User: Which surface does the binder cover on this bacterial MoaD/ThiS family protein?

Target: MMRLTIKLFGPQAAAAACDTVEVELDDDKATCRDLRLALAQACPAVAQTLDASRFAVNCELVDEDHPVEARDEIALIGMVSGG

Starting binder, a 66-residue minibinder: QDERIEFLLESLENPPFTPSEAKYLRRVFDKDYRRAIREGGSEEEREYYKAARKRLRKLLLELESQ

Co-folded model of the target and the binder:
């Protein structure tokens, strides 16, 4: 079991009323795909925008298959209309 | 064209809430931009990246002046 901290920005941080969300995943071979599912459960406020969002791991935009580790710096970056 | 670049450009047009968030987005943009250029950026993609760097610079200057 590993615990990841996800940074939120912009309207997603406002919707969640927080700058970060902590998510727990089963260890070993967790990917951004797994993280996306867990984040939707941990923070329903961002769930509807997650499909249009991407993860940055250690300041690199990554694909859904990219592995995640407990020491990674992870951010959720969403394209949301201003509006 | 690289969808990561378009995603970053649109993210920069939605103003961040704080200067630290803008700095984080710049770090992401710089890393991904350099990677995209090396991996096969076309002339059109390079022109998009140049325009994006100008927009990012303006945004960061505005946030840092607050």
């Amino acid at each position: 079991m590993m615990r990841l901290t996800i940074k939120l920005f912009g309207p997603q941080a406002a919707a969640a009323a927080c700058d970060t969300v902590e998510v727990e995943l089963d260890d070993d071979k967790a990917t951004c795909r797994d993280l996306r599912l867990a984040l939707a459960q941990a923070c329903p406020a961002v769930a509807q925008t997650l499909d249009a969002s991407r993860f940055a791991v250690n300041c690199e935009l990554v694909d859904e298959d990219h592995p995640v580790e407990a020491r990674d710096e992870i951010a959720l970056i969403g394209m949301v209309s201003g509006g | 064209q690289d969808e990561r670049i378009e995603f970053l450009l649109e993210s920069l047009e939605n103003p961040p809430f704080t200067p630290s968030e803008a700095k984080y987005l710049r770090r992401v943009f710089d890393k991904d931009y350099r990677r995209a250029i090396r991996e096969g950026g076309s002339e059109e993609e390079r022109e998009y990246y140049k325009a994006a760097r100008k927009r990012l610079r303006k945004l960061l200057l505005e946030l840092e002046s607050q």

Expert: The site spans the target's strand residues K7, R54, A75 and I77, with loops around F9, N58 to L61, and G78 to V80. Every structure and binding effect here is computed, not measured.

User: The first trial changes the binder's E to D at position 21 and R to N at position 27. What happens?

Expert: No change is predicted. Neither this variant nor the starting design settles reliably on the target, so there are no contacts to compare, and the starting design stays.

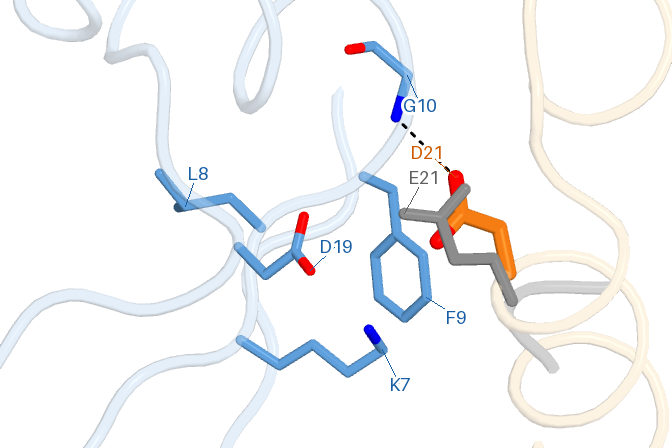
E to D at position 21 near target F9 and G10, with the old side chain gray, the new one orange and target residues blue. Here and below, any dashes link polar atoms that lie close in one sampled model; the text goes by what most predictions agree on, which may be fewer bonds.

User: What about E to D at position 21 with L to Y at position 25?

Expert: That is a predicted gain, and the pair becomes the best design so far. The binder now has a defined position, with D21 against target F9, and Y25 against target F9 and I77. Both sit in the binder's second helix. An aromatic ring plausibly suits this hydrophobic patch, though Y25 is not tested alone.

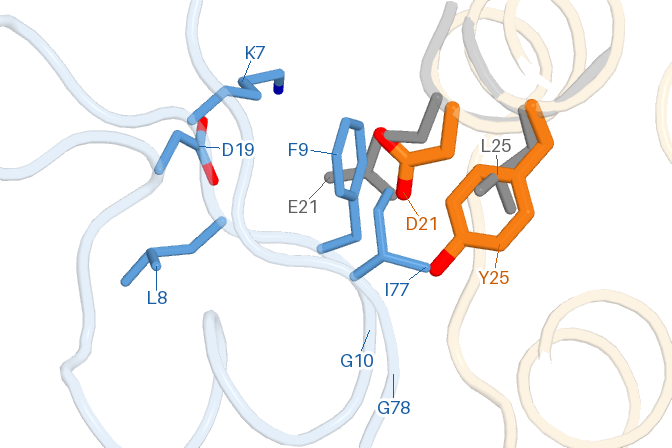
The edits at positions 21 and 25 near target F9, G10 and I77.

User: Next come S to A at position 11, N to Q at position 14 and P to E at position 16.

Expert: The prediction is essentially unchanged, so none is kept. In the loop between the binder's first two helices, Q14 and E16 turn glancing contacts into packing around target P11, and Q14 hydrogen-bonds to target V80's backbone. A11, like the serine, only grazes the target. More contact need not mean a better design.

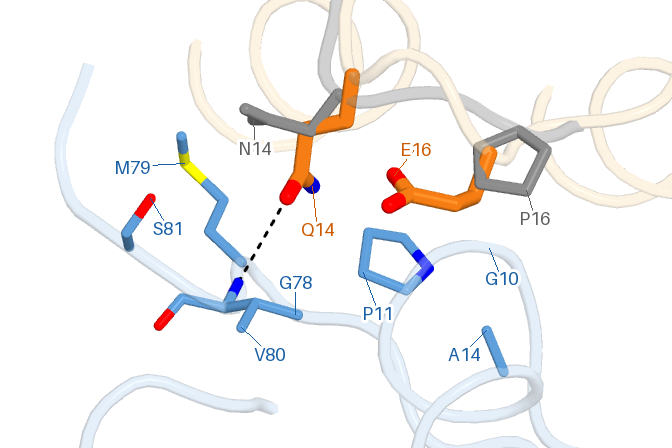
The edits at positions 14 and 16 near target G10, P11, M79 and V80.

User: And L to M at position 8, N to L at position 14 and V to I at position 28?

Expert: Together they are expected to hurt. Binder L8 and V28 both rest on target L61 beforehand, and afterwards the binder has no reliable placement. Larger side chains may fit poorly there, but the three effects cannot be separated.

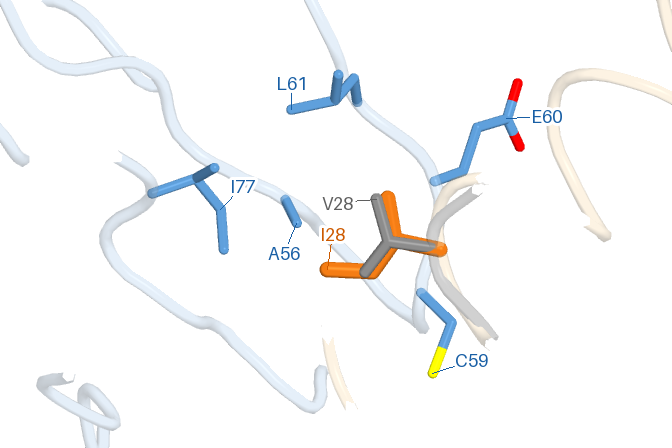
V to I at position 28 near target C59 and L61.

User: What does D to R at position 32 do?

Expert: It is expected to help, and is carried forward. Neither residue holds a steady target contact, so the effect looks indirect. Elsewhere, binder E3 gains a salt bridge with target R54, and binder R4 a hydrogen bond to target L61's backbone, while binder V28 leaves L61.

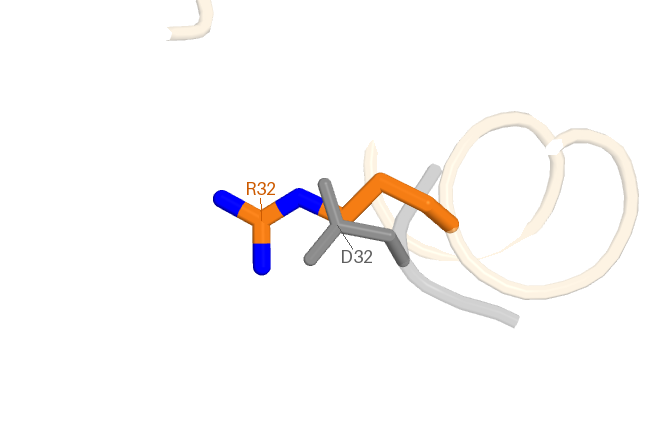
D to R at position 32, with no target residue close enough to draw.

User: How about R to A at position 4 with Y to R at position 33?

Expert: A predicted gain follows, and both join the best design so far. R4, in the binder's first helix, sits near the likewise positive target R54. Alanine gives up the hydrogen bond but still packs on target L61, and binder L8 now reaches target I77. Relief of repulsion is a reasonable explanation, although position 33, without steady target contact, may contribute.

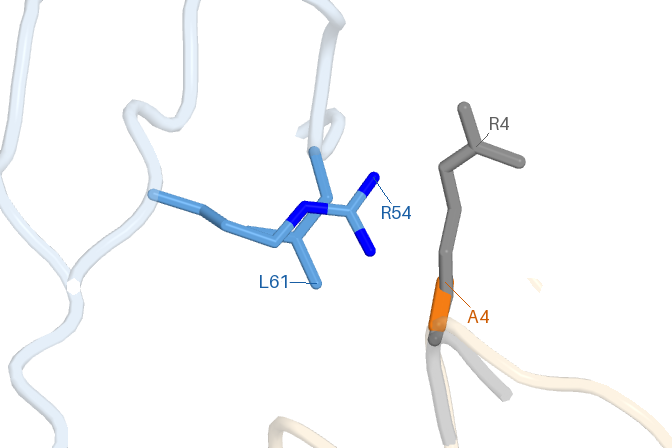
R to A at position 4 near target R54 and L61.

User: What about S to D at position 11 alone?

Expert: The predicted loss is large. Binder S11 by now hydrogen-bonds to target G78's backbone, and aspartate does too. However, binder F7, L8 and E10 lose their hold on target A52, I77 and M79, respectively, despite new contacts elsewhere. A charge may be hard to accommodate so close to this backbone.

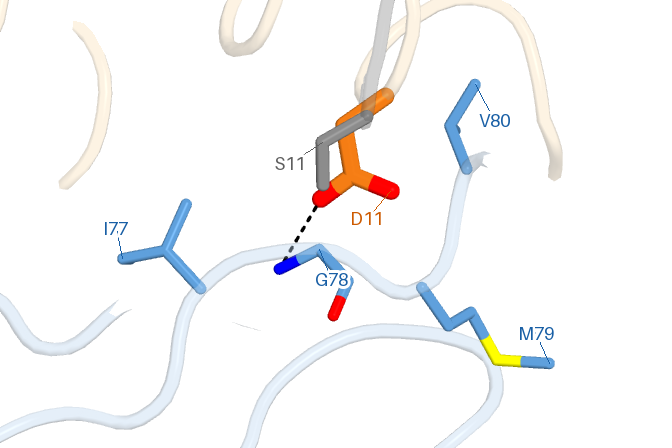
S to D at position 11 near target I77, G78 and M79.

User: And Y to F at position 25?

Expert: This is expected to hurt badly. The ring still lies against target F9 and I77, but binder S11 loses its bond to target G78. Only a hydroxyl is removed, so it may support the local polar arrangement, though no direct hydrogen bond from it to the target appears.

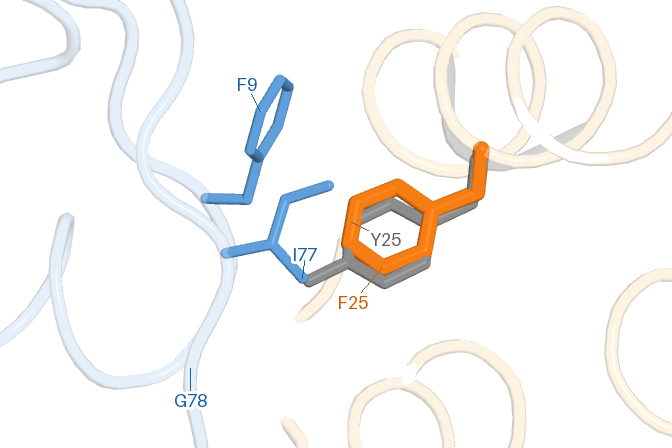
Y to F at position 25 near target F9, I77 and G78.

User: Suppose Y to F at position 25 comes with N to L at position 14 and F to V at position 17.

Expert: The combination is a predicted loss. Leucine cannot make binder N14's hydrogen bonds to the backbone of target V80 and G82, and valine gives up binder F17's packing on target F9, G10 and P11. Yet the loss is smaller than with F25 alone, which the contacts do not explain.

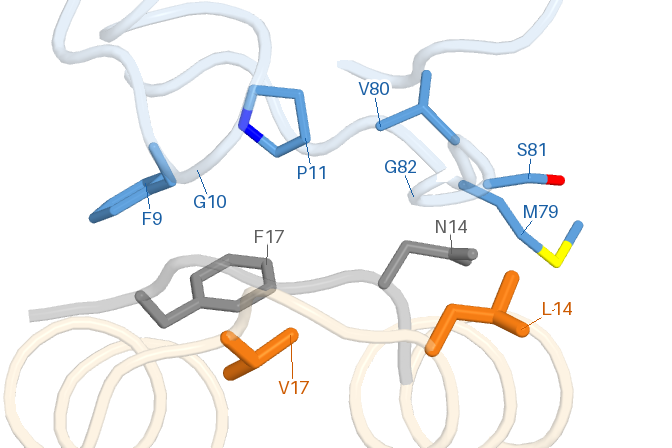
The edits at positions 14 and 17 near target F9, P11, V80 and G82.

User: What of S to D at position 11 with P to N at position 15?

Expert: They are expected to hurt, though less than D11 alone. N15 packs on target P11, which the proline only brushes, and bonds to target M79's backbone, perhaps compensating in part. D11 keeps the bond to target G78, but binder L8 again leaves target I77.

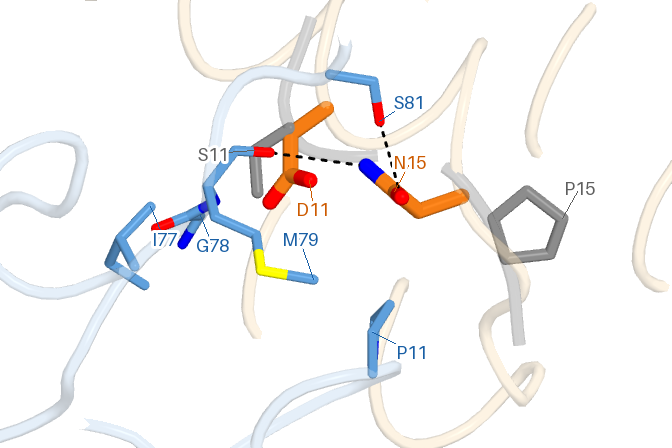
The edits at positions 11 and 15 near target P11, G78 and M79.

User: And P to G at position 15?

Expert: A loss is predicted. Both residues only skim target P11, but binder L8 slips off target I77 and binder N14 stops packing on target V80. Flexible glycine may loosen the loop that positions them.

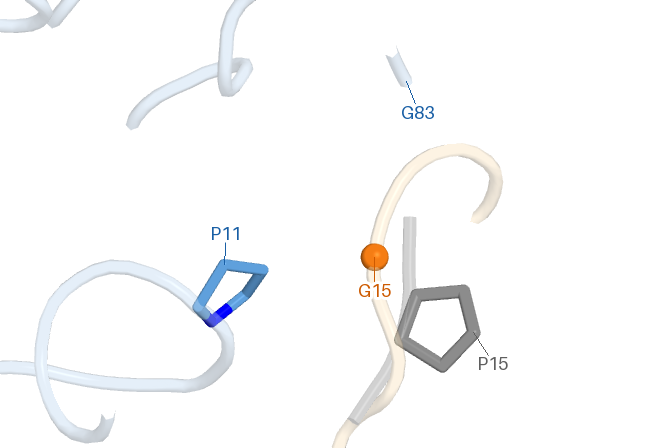
P to G at position 15 near target P11 and G83.

User: What happens on reverting D to E at position 21?

Expert: The reversion is expected to hurt. Both acids pack on target F9 and hydrogen-bond to target G10's backbone, but binder L8 loses target I77. The longer side chain may keep that bond only by nudging the binder.

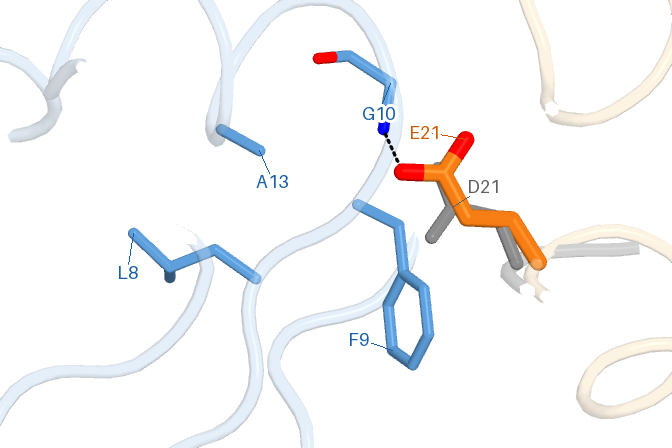
D to E at position 21 near target F9 and G10.

User: Now Y to F at position 24 and S to T at position 42?

Expert: The predicted effect is neutral, and neither is kept. Either ring at position 24 covers target F9, C59, A75 and I77, while position 42 has no lasting target contact. This hydroxyl seems dispensable, unlike its neighbor's at position 25.

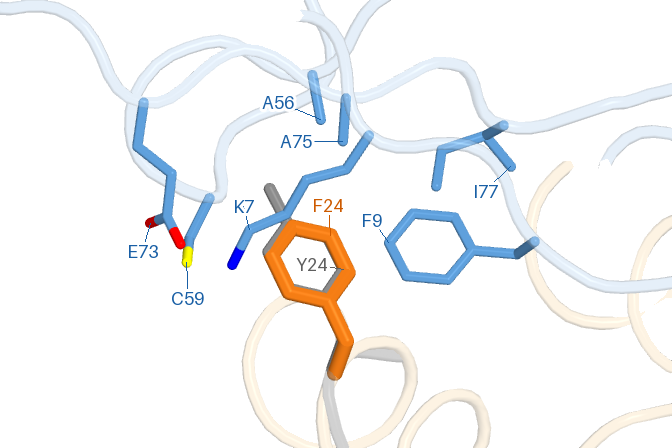
Y to F at position 24 near target F9, C59, A75 and I77.

User: How do L to F at position 8 and R to N at position 35 fare?

Expert: They bring a large predicted loss. Short, neutral asparagine cannot keep binder R35's salt bridge with target E60. F8 adds target L61 to its contact with I77, but binder S11 loses its bond to target G78. Lost charge pairing, excess bulk or both could be responsible.

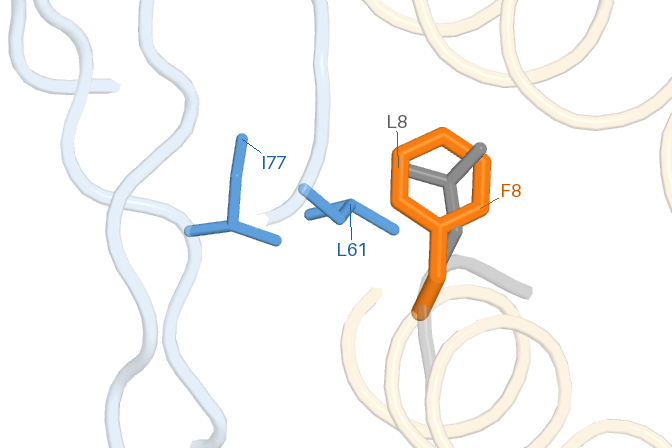
L to F at position 8 near target L61 and I77.

User: What about F to H at position 17, A to G at position 22 and Y to F at position 24?

Expert: These are expected to help, and all enter the best design so far. H17 keeps a ring against target F9 and G10 but lets go of P11. F24 retains target F9, C59 and A75 but not I77, and position 22 makes no steady contact. The contacts do not explain the gain. F24's earlier neutral showing points tentatively to the other two edits.

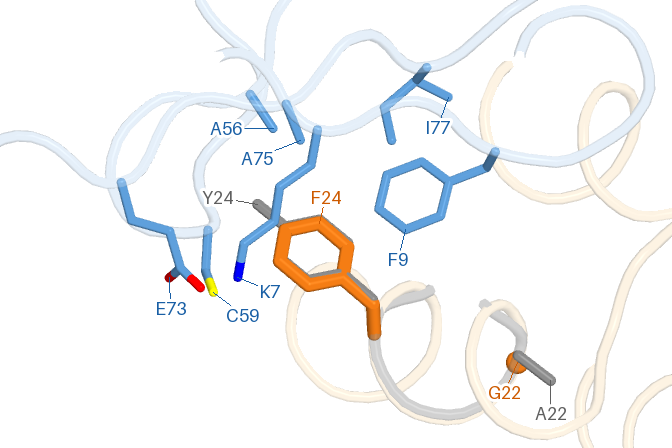
The edits at positions 22 and 24, with target F9, C59, A75 and I77.

User: Next are A to L at position 4, K to R at position 31 and R to A at position 32.

Expert: The set is expected to hurt substantially. L4 reaches target R54 as well as L61, possibly crowding them. R31 keeps the lysine's bond to target N58's backbone but stops packing on target E60, and A32 loses a faint touch on target L61. No single edit can be blamed.

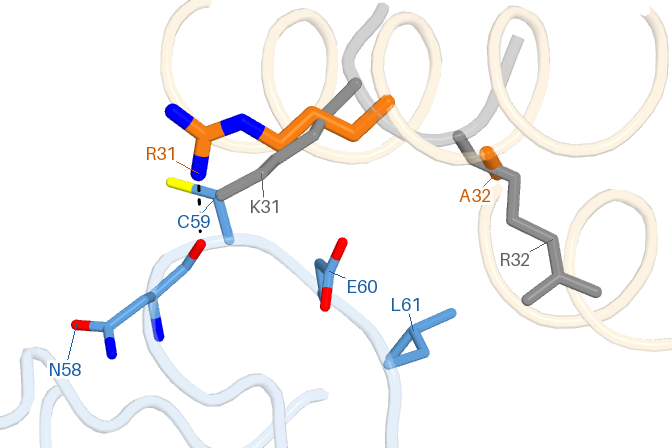
The edits at positions 31 and 32 near target N58, C59, E60 and L61.

User: And F to M at position 7 with Y to L at position 25?

Expert: A large loss is predicted. Binder F7 spans target A52, S53, R54, I77 and M79, whereas methionine retains only S53 and R54. L25 still meets target F9 and I77, but binder E3's salt bridge and D21's backbone bond disappear. Both rings may help seat their helices.

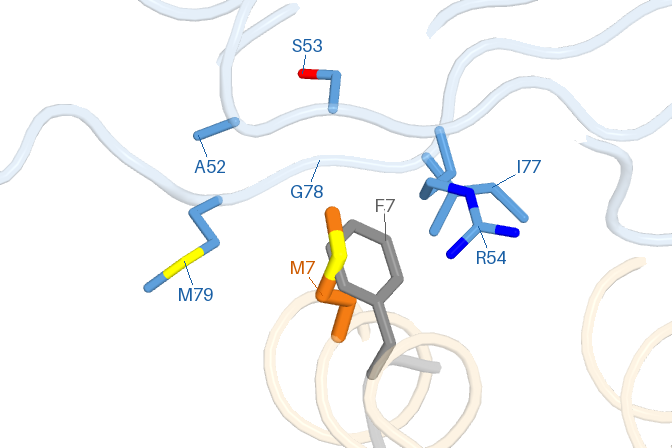
F to M at position 7 near target A52, R54, I77 and M79.

User: What does D to E at position 21 do in the present design?

Expert: Again it is a predicted loss. Contacts with target F9 and G10 persist while binder L8 leaves target I77, reinforcing the inference that side-chain length matters here.

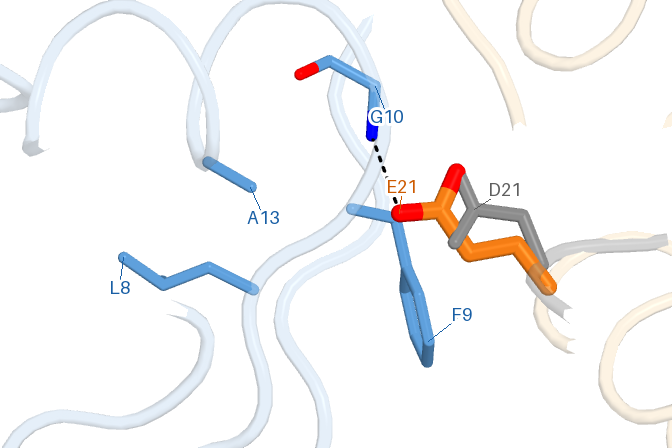
D to E at position 21 beside target F9 and G10.

User: What about E to F at position 10 with N to G at position 14?

Expert: The pair is expected to hurt. F10 packs on target M79 just as the glutamate does. G14 trades light contacts with target P11, M79 and V80 for one with S81, and binder L8 loses target I77. Loop flexibility could again be involved.

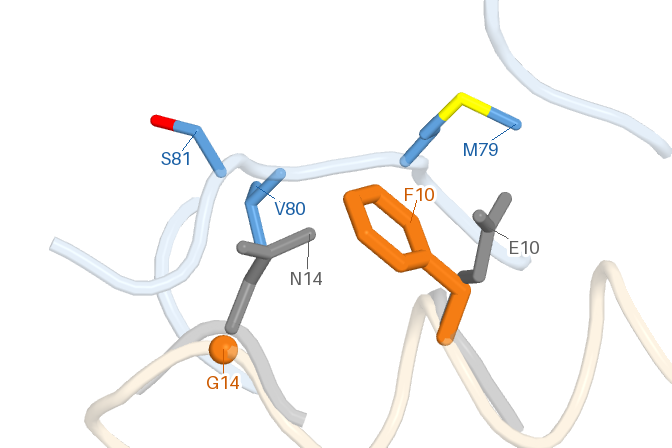
The edits at positions 10 and 14 near target M79, V80 and S81.

User: Which design is best overall?

Expert: The one from trial 15, with a confidently modelled interface and a large predicted gain over the start. It carries A4, H17, D21, G22, F24, Y25, R32 and R33.

Final binder: QDEAIEFLLESLENPPHTPSDGKFYRRVFDKRRRRAIREGGSEEEREYYKAARKRLRKLLLELESQ

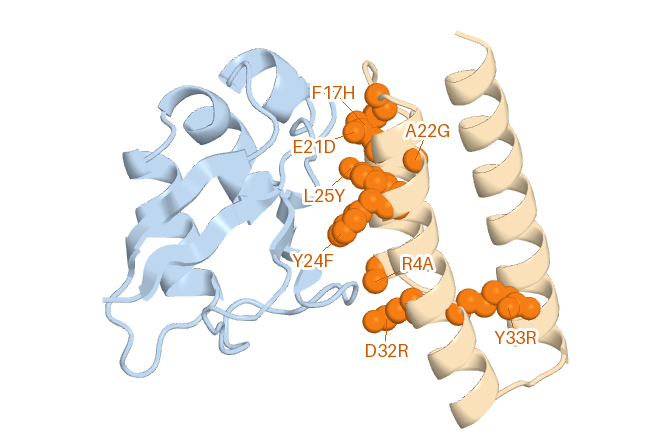
The final complex, with the target pale blue, the binder pale orange and side chains that differ from the start as orange spheres.

User: So what does this target want from a binder?

Expert: The predictions favor a hydrophobic center covering target F9, C59, L61, I77 and M79. The binder supplies rings at F7, F24 and Y25, aliphatic side chains at L8 and V28, and a small A4. Position 25 prefers tyrosine, while position 24 accepts either tyrosine or phenylalanine. In the loop, H17 lies against target F9 and G10.

Around that center, the predictions favor short polar residues meeting the target's backbone, binder S11 at G78 and D21 at G10, with the longer K31 reaching N58. Binder E3, R27 and R35 pair with target R54, E73 and E60, respectively, and arginine is favored over aspartate at position 32, apparently indirectly.

They argue against aspartate at binder position 11, glutamate at 21, phenylalanine at 25 and glycine at 15. Less certainly, because those edits come in groups, they disfavor positive charge at position 4, extra bulk at 4 or 8, and giving up F7 or R35.